The target is the lasso peptide biosynthesis B2 protein from Polyangium.

Target sequence: MPAPLGKRLRLAASALALRLSLPARARRSSLPALLDALSRGTIEPAPLDVIDEALARADALTHHLPFVPDTCFYRSLARFSLLRRAGHAARFVMGLSRPGEIEGHAWVELDGAPYGEELDPDLVVTYAYPCTTPKEPTA

Starting minibinder: MSFEEVFESEDSEDVRKYIEKAKEENKLGDYFDALKELAEKLQKSNDPEEMERFVQLLLILFIFFIR

A model of the two together, with the target as the first chain:
């Protein structure tokens, strides 16, 4: 069933508010505290493609704003927040590539797999939130 | 300033300057390797205070240096 226009507008507004506020929030708190705050609260459940539509619209509306950097870090924080608050068990993940191409990447995982993108196979995970149950051993 | 001093620093500007110097000297790859090595070490130790400092290093890298 297609999502009602009102729900799509509310999601788009939530996504936009996240993208506008995240740069300041990331500078004011530790990353675990920010991620905990971003996962609190609930929004009305929505299909994944509807959530992604709202996020893409917010990215398009903000990508020219100098105070809203358009990076994988901020895009993934916003996606993590909406997915978690809509009831999905999303994880926020950060990784670093090998020195041949000096890249870092942030992404979201659902069901133990990267959501909505293909990753460089050389990425090494350096951090993930939340830790899996029970604080999954990372030895 | 060494990587160990950067890891112990409470001043985010020290970390930014270290990364900028590494970038100018074409040693950013060494910095990435040091971070990956530290991540592996901290997974074994489970020390929450060191993990918080490490995550702060990642945050600074991703805010200022990662596209």
């Amino acid at each position: 069933m297609p999502a009602p226009l009102g729900k799509r507008l509310r999601l788009a507004a939530s996504a936009l508010a996240l993208r506008l506020s995240l740069p300041a929030r990331a500078r004011r708190s530790s990353l675990p505290a920010l991620l905990d705050a971003l996962s609190r609260g609930t929004i009305e459940p929505a299909p994944l493609d509807v959530i992604d539509e709202a996020l893409a619209r917010a990215d398009a509306l903000t990508h020219h704003l100098p105070f809203v950097p358009d990076t994988c870090f901020y895009r993934s924080l916003a996606r993590f927040s909406l997915l978690r608050r809509a009831g999905h068990a999303a994880r926020f993940v950060m990784g670093l590539s090998r020195p041949g191409e000096i890249e870092g990447h942030a992404w979201v995982e659902l069901d133990g797999a990267p959501y909505g993108e293909e990753l460089d196979p050389d990425l090494v995970v350096t951090y993930a939130y939340p830790c899996t149950t029970p604080k999954e051993p990372t030895a | 300033m060494s990587f160990e001093e950067v890891f112990e620093s409470e001043d985010s500007e020290d970390v930014r300057k270290y990364i900028e110097k590494a970038k100018e000297e074409n040693k950013l790859g060494d910095y990435f390797d040091a971070l990956k090595e530290l991540a592996e070490k901290l997974q074994k130790s489970n020390d929450p205070e060191e993990m918080e400092r490490f995550v702060q290093l990642l945050l600074i890298l991703f805010i200022f240096f990662i596209r």

Nothing here was measured at the bench; both the structures and the outcomes are computed predictions.

## Trial 1: K36→I + L59→H

The binder's K36 lay against target L96 and V124 and hydrogen-bonded to the S97 backbone, while its L59 touched target L31 and F73. Placed in the starting binder, K36→I + L59→H shifted predicted binding favorably, and this became the working design.

I36 kept the greasy contacts without the hydrogen bond. H59 bonded to target A26's backbone and sat against S30 and L31, while binder L58 and I63 reached target M94 and F73, respectively. Snugger packing or the new polar anchor could explain the gain.

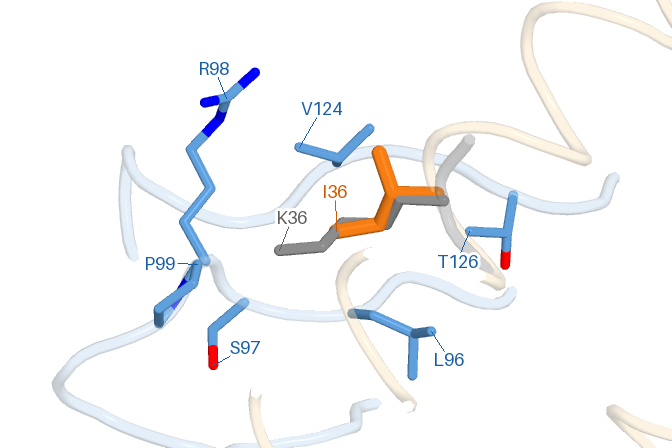
K36→I near target L96, S97 and V124, with the old side chain gray, the new one orange and target residues blue. Throughout, dashed lines are the polar contacts of just the one model drawn; the text follows the consensus of the predictions, so the two can differ.

## Trial 2: I36→S + A39→V

On the binder's third helix, I36 covered target L96 and V124, and A39 met target T126. In the computational screen, I36→S + A39→V was predicted to weaken binding sharply, and was discarded.

S36 made no lasting contact, V39 only grazed T126, and binder F32 lost target E103. Serine is probably too small and polar for this patch, though valine may also fit poorly.

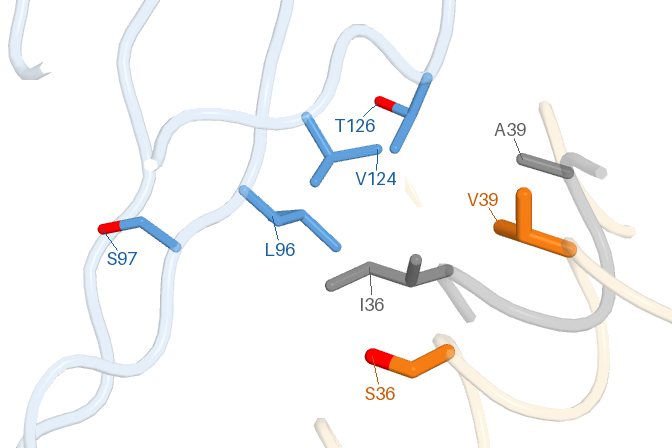
I36→S + A39→V near target L96, V124 and T126.

## Trial 3: L28→Y + I63→M

Binder L28, on the third helix, touched target I102; I63, on the fourth, touched target A26 and F73. Carrying L28→Y + I63→M, the binder was predicted to bind better, and both mutations joined the working design.

Y28 stayed on I102, while M63 kept the old contacts and added target R27. Methionine's flexible reach or tyrosine's broad ring may have helped.

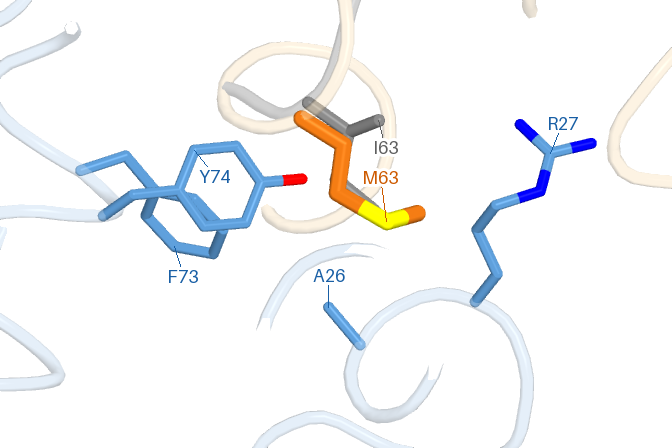
I63→M beside target A26, R27 and F73.

## Trial 4: F32→I + V55→I

Binder F32 rested on target L96, I102 and E103, and binder V55 on target L31, P32 and Y127. With F32→I + V55→I, the modelled binder held the target about as firmly, so the working design stood.

I55 matched valine's contacts. I32 merely brushed target L96 and S97, and binder D33 stopped leaning on target R98, suggesting that this edge tolerates looser packing.

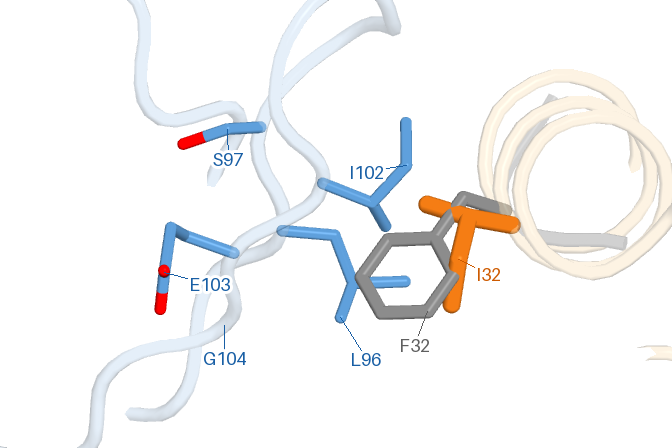
F32→I near target L96, S97, I102 and E103.

## Trial 5: V55→A + I66→Q

Binder V55 met target L31, P32 and Y127, while I66, in the binder's tail, touched target G104. The V55→A + I66→Q variant's predicted affinity was lower than the working design's, and it was dropped.

A55 lost L31. Q66 touched target E103 and hydrogen-bonded to the G104 backbone, and binder M51 and L58 reached Y127. These additions may not have repaid the loss of hydrophobic bulk.

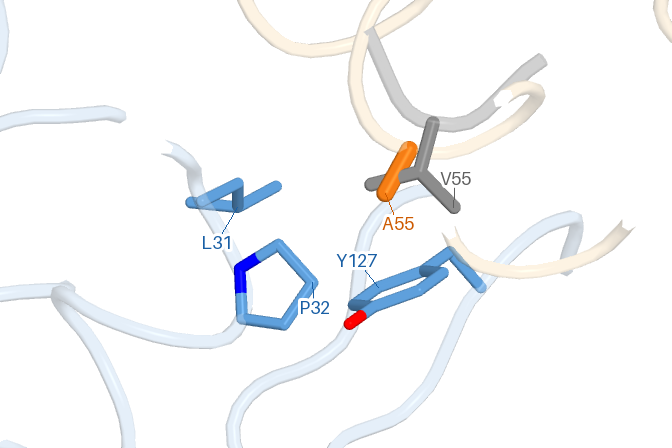
V55→A beside target L31, P32 and Y127.

## Trial 6: S12→P + N46→P

Neither S12, in the binder's second helix, nor N46, in a loop, had a stable target contact. The computed verdict on S12→P + N46→P was inconsequential, and neither was kept.

The prolines also stayed off the target, which probably explains why stiffening the backbone here mattered little.

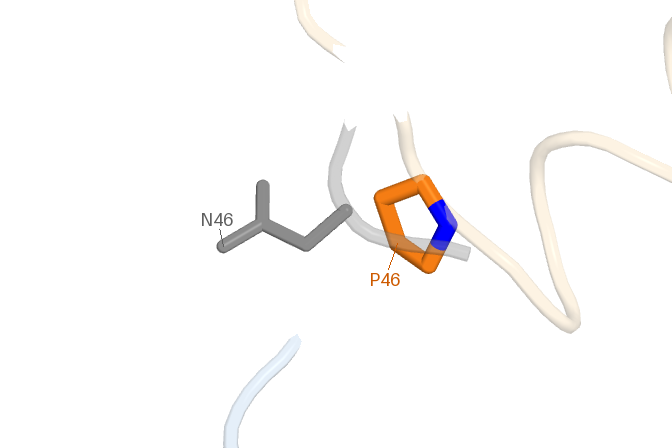
N46→P, with no target residue close enough to show.

## Trial 7: D33→L + F64→Y

Binder D33 formed a salt bridge with target R98, and binder F64 leaned on target R27. Placing D33→L + F64→Y in the working design left predicted binding about where it was, so the pair was set aside.

Each new side chain only skimmed its arginine. The salt bridge appears dispensable, perhaps because water competes for those charges.

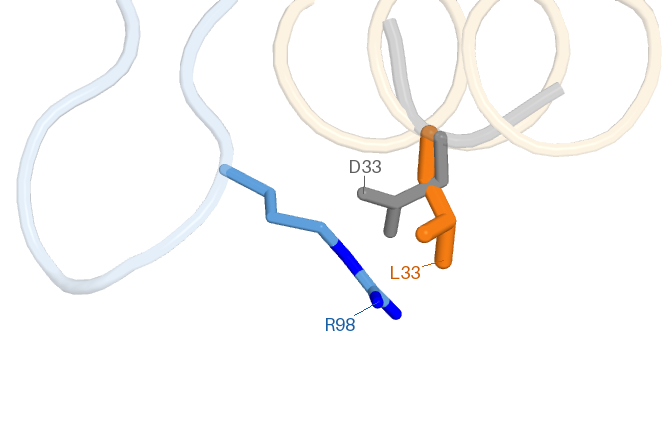
D33→L next to target R98.

## Trial 8: H59→F + F62→N

Binder H59 hydrogen-bonded to the backbones of target A26 and L31. One helical turn along, F62 nestled among target F73, M94, L96, G104, H105 and A106. The screen predicted much weaker binding for H59→F + F62→N, which was rejected.

The binder could not be placed reliably, leaving no contacts to read. Phenylalanine cannot make histidine's hydrogen bonds, and asparagine is a poor filler for a hydrophobic pocket; either could be responsible.

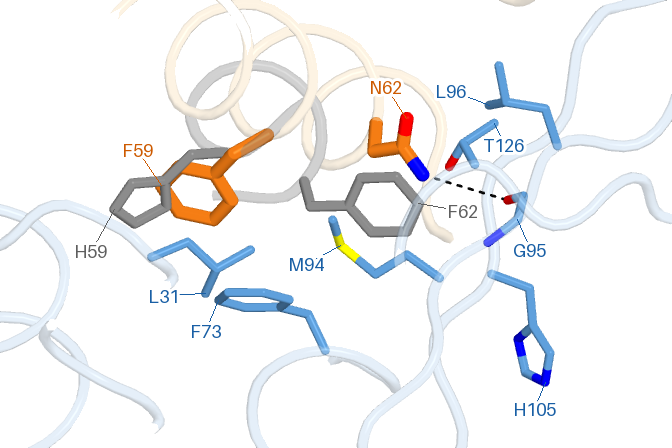
H59→F + F62→N with target L31, F73, M94 and L96.

## Trial 9: Y28→F + D33→N

Binder Y28 lay on target I102, and binder D33 paired with target R98. Carrying Y28→F + D33→N, the binder was expected to bind worse than the working design, which stayed unchanged.

F28 left I102 and grazed target E103, while N33 lost the salt bridge. Since trial 7 tolerated losing that bridge, suspicion falls on removing tyrosine's hydroxyl, though this was never tested alone.

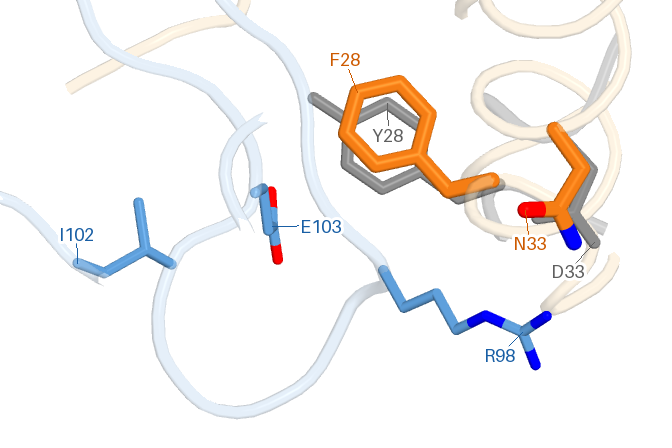
Y28→F + D33→N near target R98, I102 and E103.

## Trial 10: V55→I + R67→P

Binder V55 sat against target L31, P32 and Y127, and the binder's last residue, R67, shared a backbone hydrogen bond with target C72. With V55→I + R67→P, the predicted grip was about as firm, and neither mutation was adopted.

I55 kept the same partners. P67, which has no backbone NH, lost the bond and only brushed target T71 and C72, so that link seems optional.

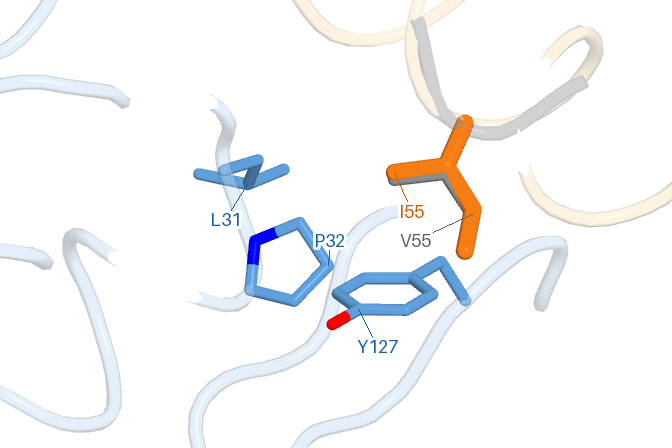
V55→I among target L31, P32 and Y127.

## Trial 11: E37→D + V55→I

E37, on the binder's third helix, had no regular target partner, while V55 met target L31, P32 and Y127. The E37→D + V55→I variant's computed affinity was about that of the working design, which remained in place.

D37 stayed out of contact, and binder D33 again eased off target R98. Isoleucine's extra carbon found no new partner, suggesting valine already fills the space adequately.

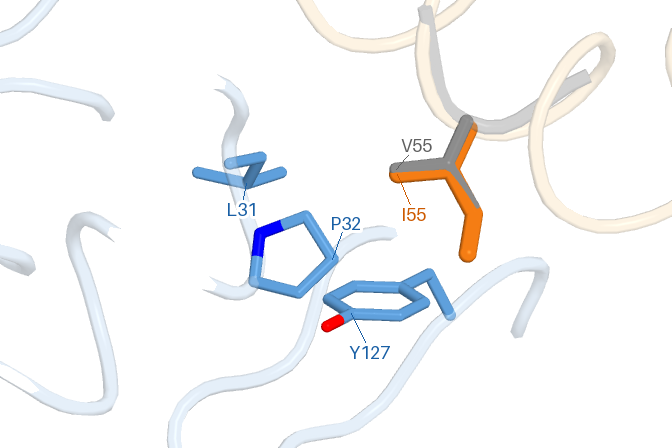
V55→I facing target L31, P32 and Y127.

## Trial 12: D33→W + F62→S

Binder D33 bridged to target R98, while binder F62 occupied the pocket around target F73, M94 and L96. The computed verdict on D33→W + F62→S was severely detrimental, and the pair was discarded.

No trustworthy binding arrangement emerged. As in trial 8, a small polar residue replaced F62, making an emptied pocket the likely cause, although bulky tryptophan could have contributed.

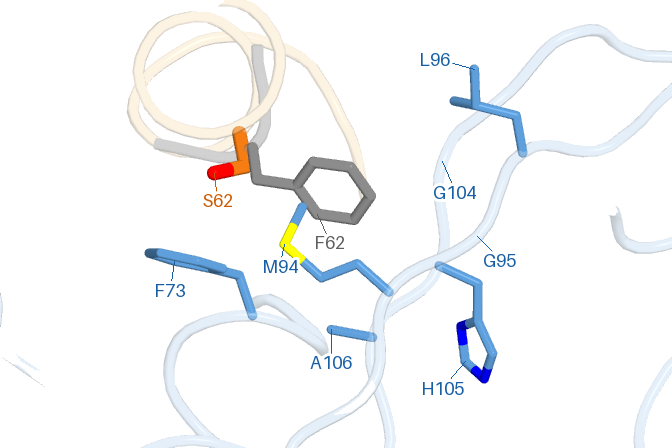
F62→S with target F73, M94, L96 and H105.

## Trial 13: F32→I + D33→S

Binder F32 touched target L96, I102 and E103, and its neighbor D33 engaged target R98. Introduced into the working design, F32→I + D33→S left modelled binding essentially unmoved and was not retained.

Both new residues made only glancing contacts. Binder Y28 traded I102 for a hydrogen bond with E103, and binder I36 reached target S97, possibly compensating.

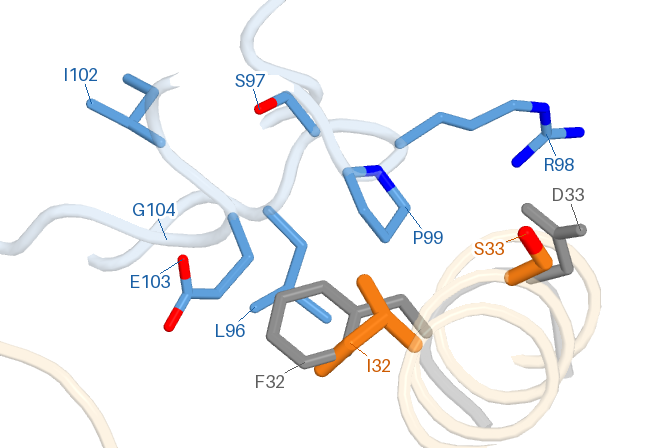
F32→I + D33→S near target L96, R98, P99 and E103.

## Trial 14: F32→I + V55→T

Binder F32 covered target L96, I102 and E103; binder V55 covered target L31, P32 and Y127. F32→I + V55→T was predicted to leave binding roughly unchanged, and was passed over.

I32 settled on target P99 and E103, binder Y28 and I36 shifted as in trial 13, and binder D33 eased off target R98. T55 preserved valine's contacts, probably because their branched shapes are so similar.

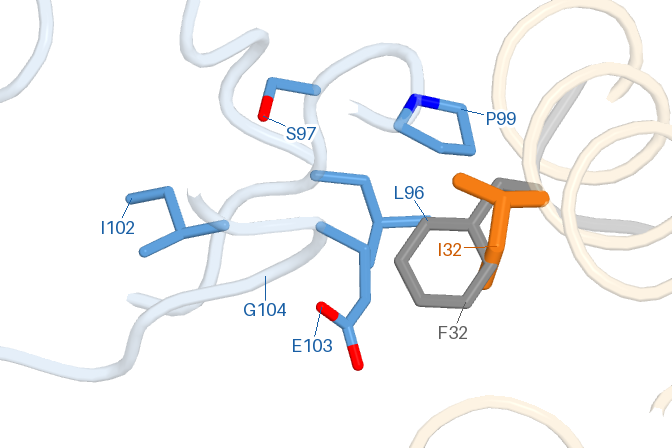
F32→I beside target L96, P99, I102 and E103.

## Trial 15: V55→T + F64→Y

On the binder's fourth helix, V55 met target L31, P32 and Y127, and F64 met target R27. Carrying V55→T + F64→Y, the binder was predicted to bind much like the working design, which was kept.

All those contacts survived. Both sites seem to accept a hydroxyl when the side chain's shape is largely preserved.

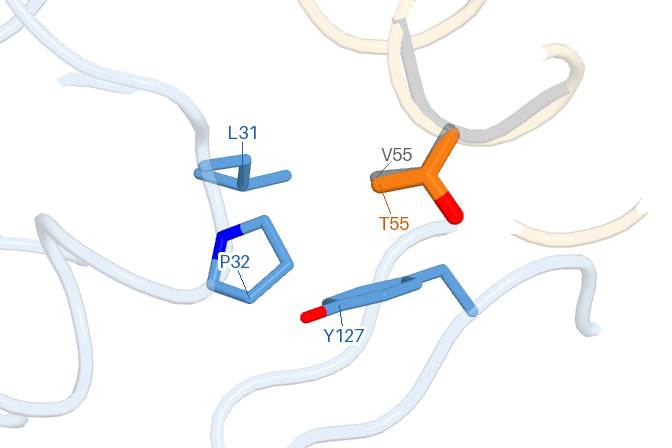
V55→T beside target L31, P32 and Y127.

## Trial 16: F32→I + H59→Q

Binder F32 lay across target L96, I102 and E103, while binder H59 bonded to the target backbone at A26 and L31. With F32→I + H59→Q, the modelled hold was about as firm, and the working design stayed.

I32 retained only L96. Q59 kept histidine's hydrogen bonds and added target S29's backbone, though it lost target F73. Hydrogen bonding may matter more here than the ring.

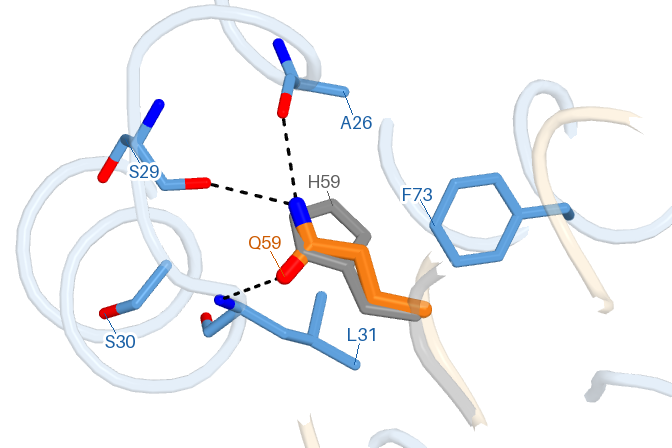
H59→Q near target A26, S29, S30 and L31.

## Trial 17: F54→D + R67→E

F54, on the binder's fourth helix, rested on target T126, and binder R67 bonded to target C72's backbone. The F54→D + R67→E variant's predicted affinity was far lower, and it was rejected.

Without a dependable model of the complex, contacts cannot explain why. Aspartate may have put a charge where hydrophobic packing was needed, or glutamate may have been repelled by target D70.

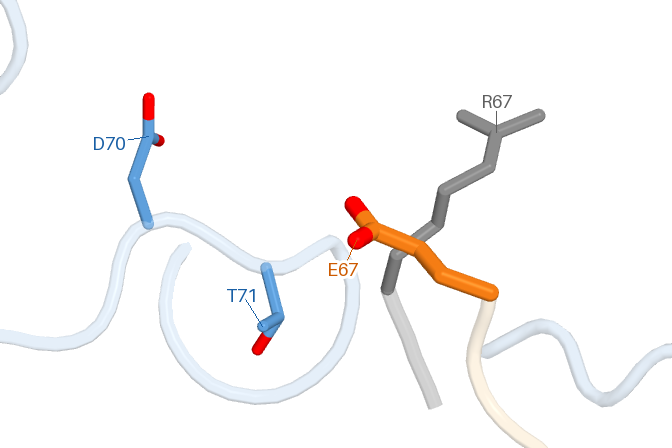
R67→E near target D70 and T71.

## The final design

The best design came from trial 3. It carried L28→Y + K36→I + L59→H + I63→M and was predicted to bind far better than the start.

Final sequence: MSFEEVFESEDSEDVRKYIEKAKEENKYGDYFDALIELAEKLQKSNDPEEMERFVQLLHILFMFFIR

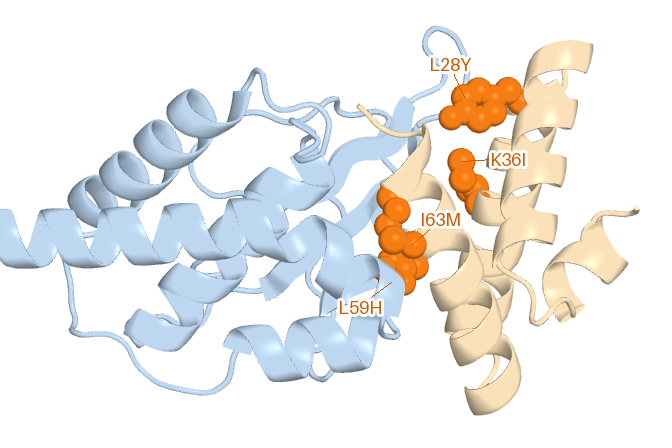
The final complex, with the target pale blue, the binder pale orange and the mutated side chains as orange spheres.

The predictions favor a largely hydrophobic face on the binder's third and fourth helices. At its center, aromatic F62 fills the pocket around target F73, M94 and L96. Nearby, they favor greasy I36 on target L96 and V124, F54 and L58 on target T126, and a hydrogen-bonding histidine or glutamine at binder position 59. Tyrosine at 28 and methionine at 63 were favored together.

Binder position 55 accepted branched valine, isoleucine or threonine, while 32, 33, 64 and 67 tolerated some substitutions. The predictions argue against small polar residues at 36 or 62, and more mildly against F28, A55 or Q66. Acidic residues at 54 and 67 together also fared very poorly. Every mutation came paired, so each single-site preference remains an inference.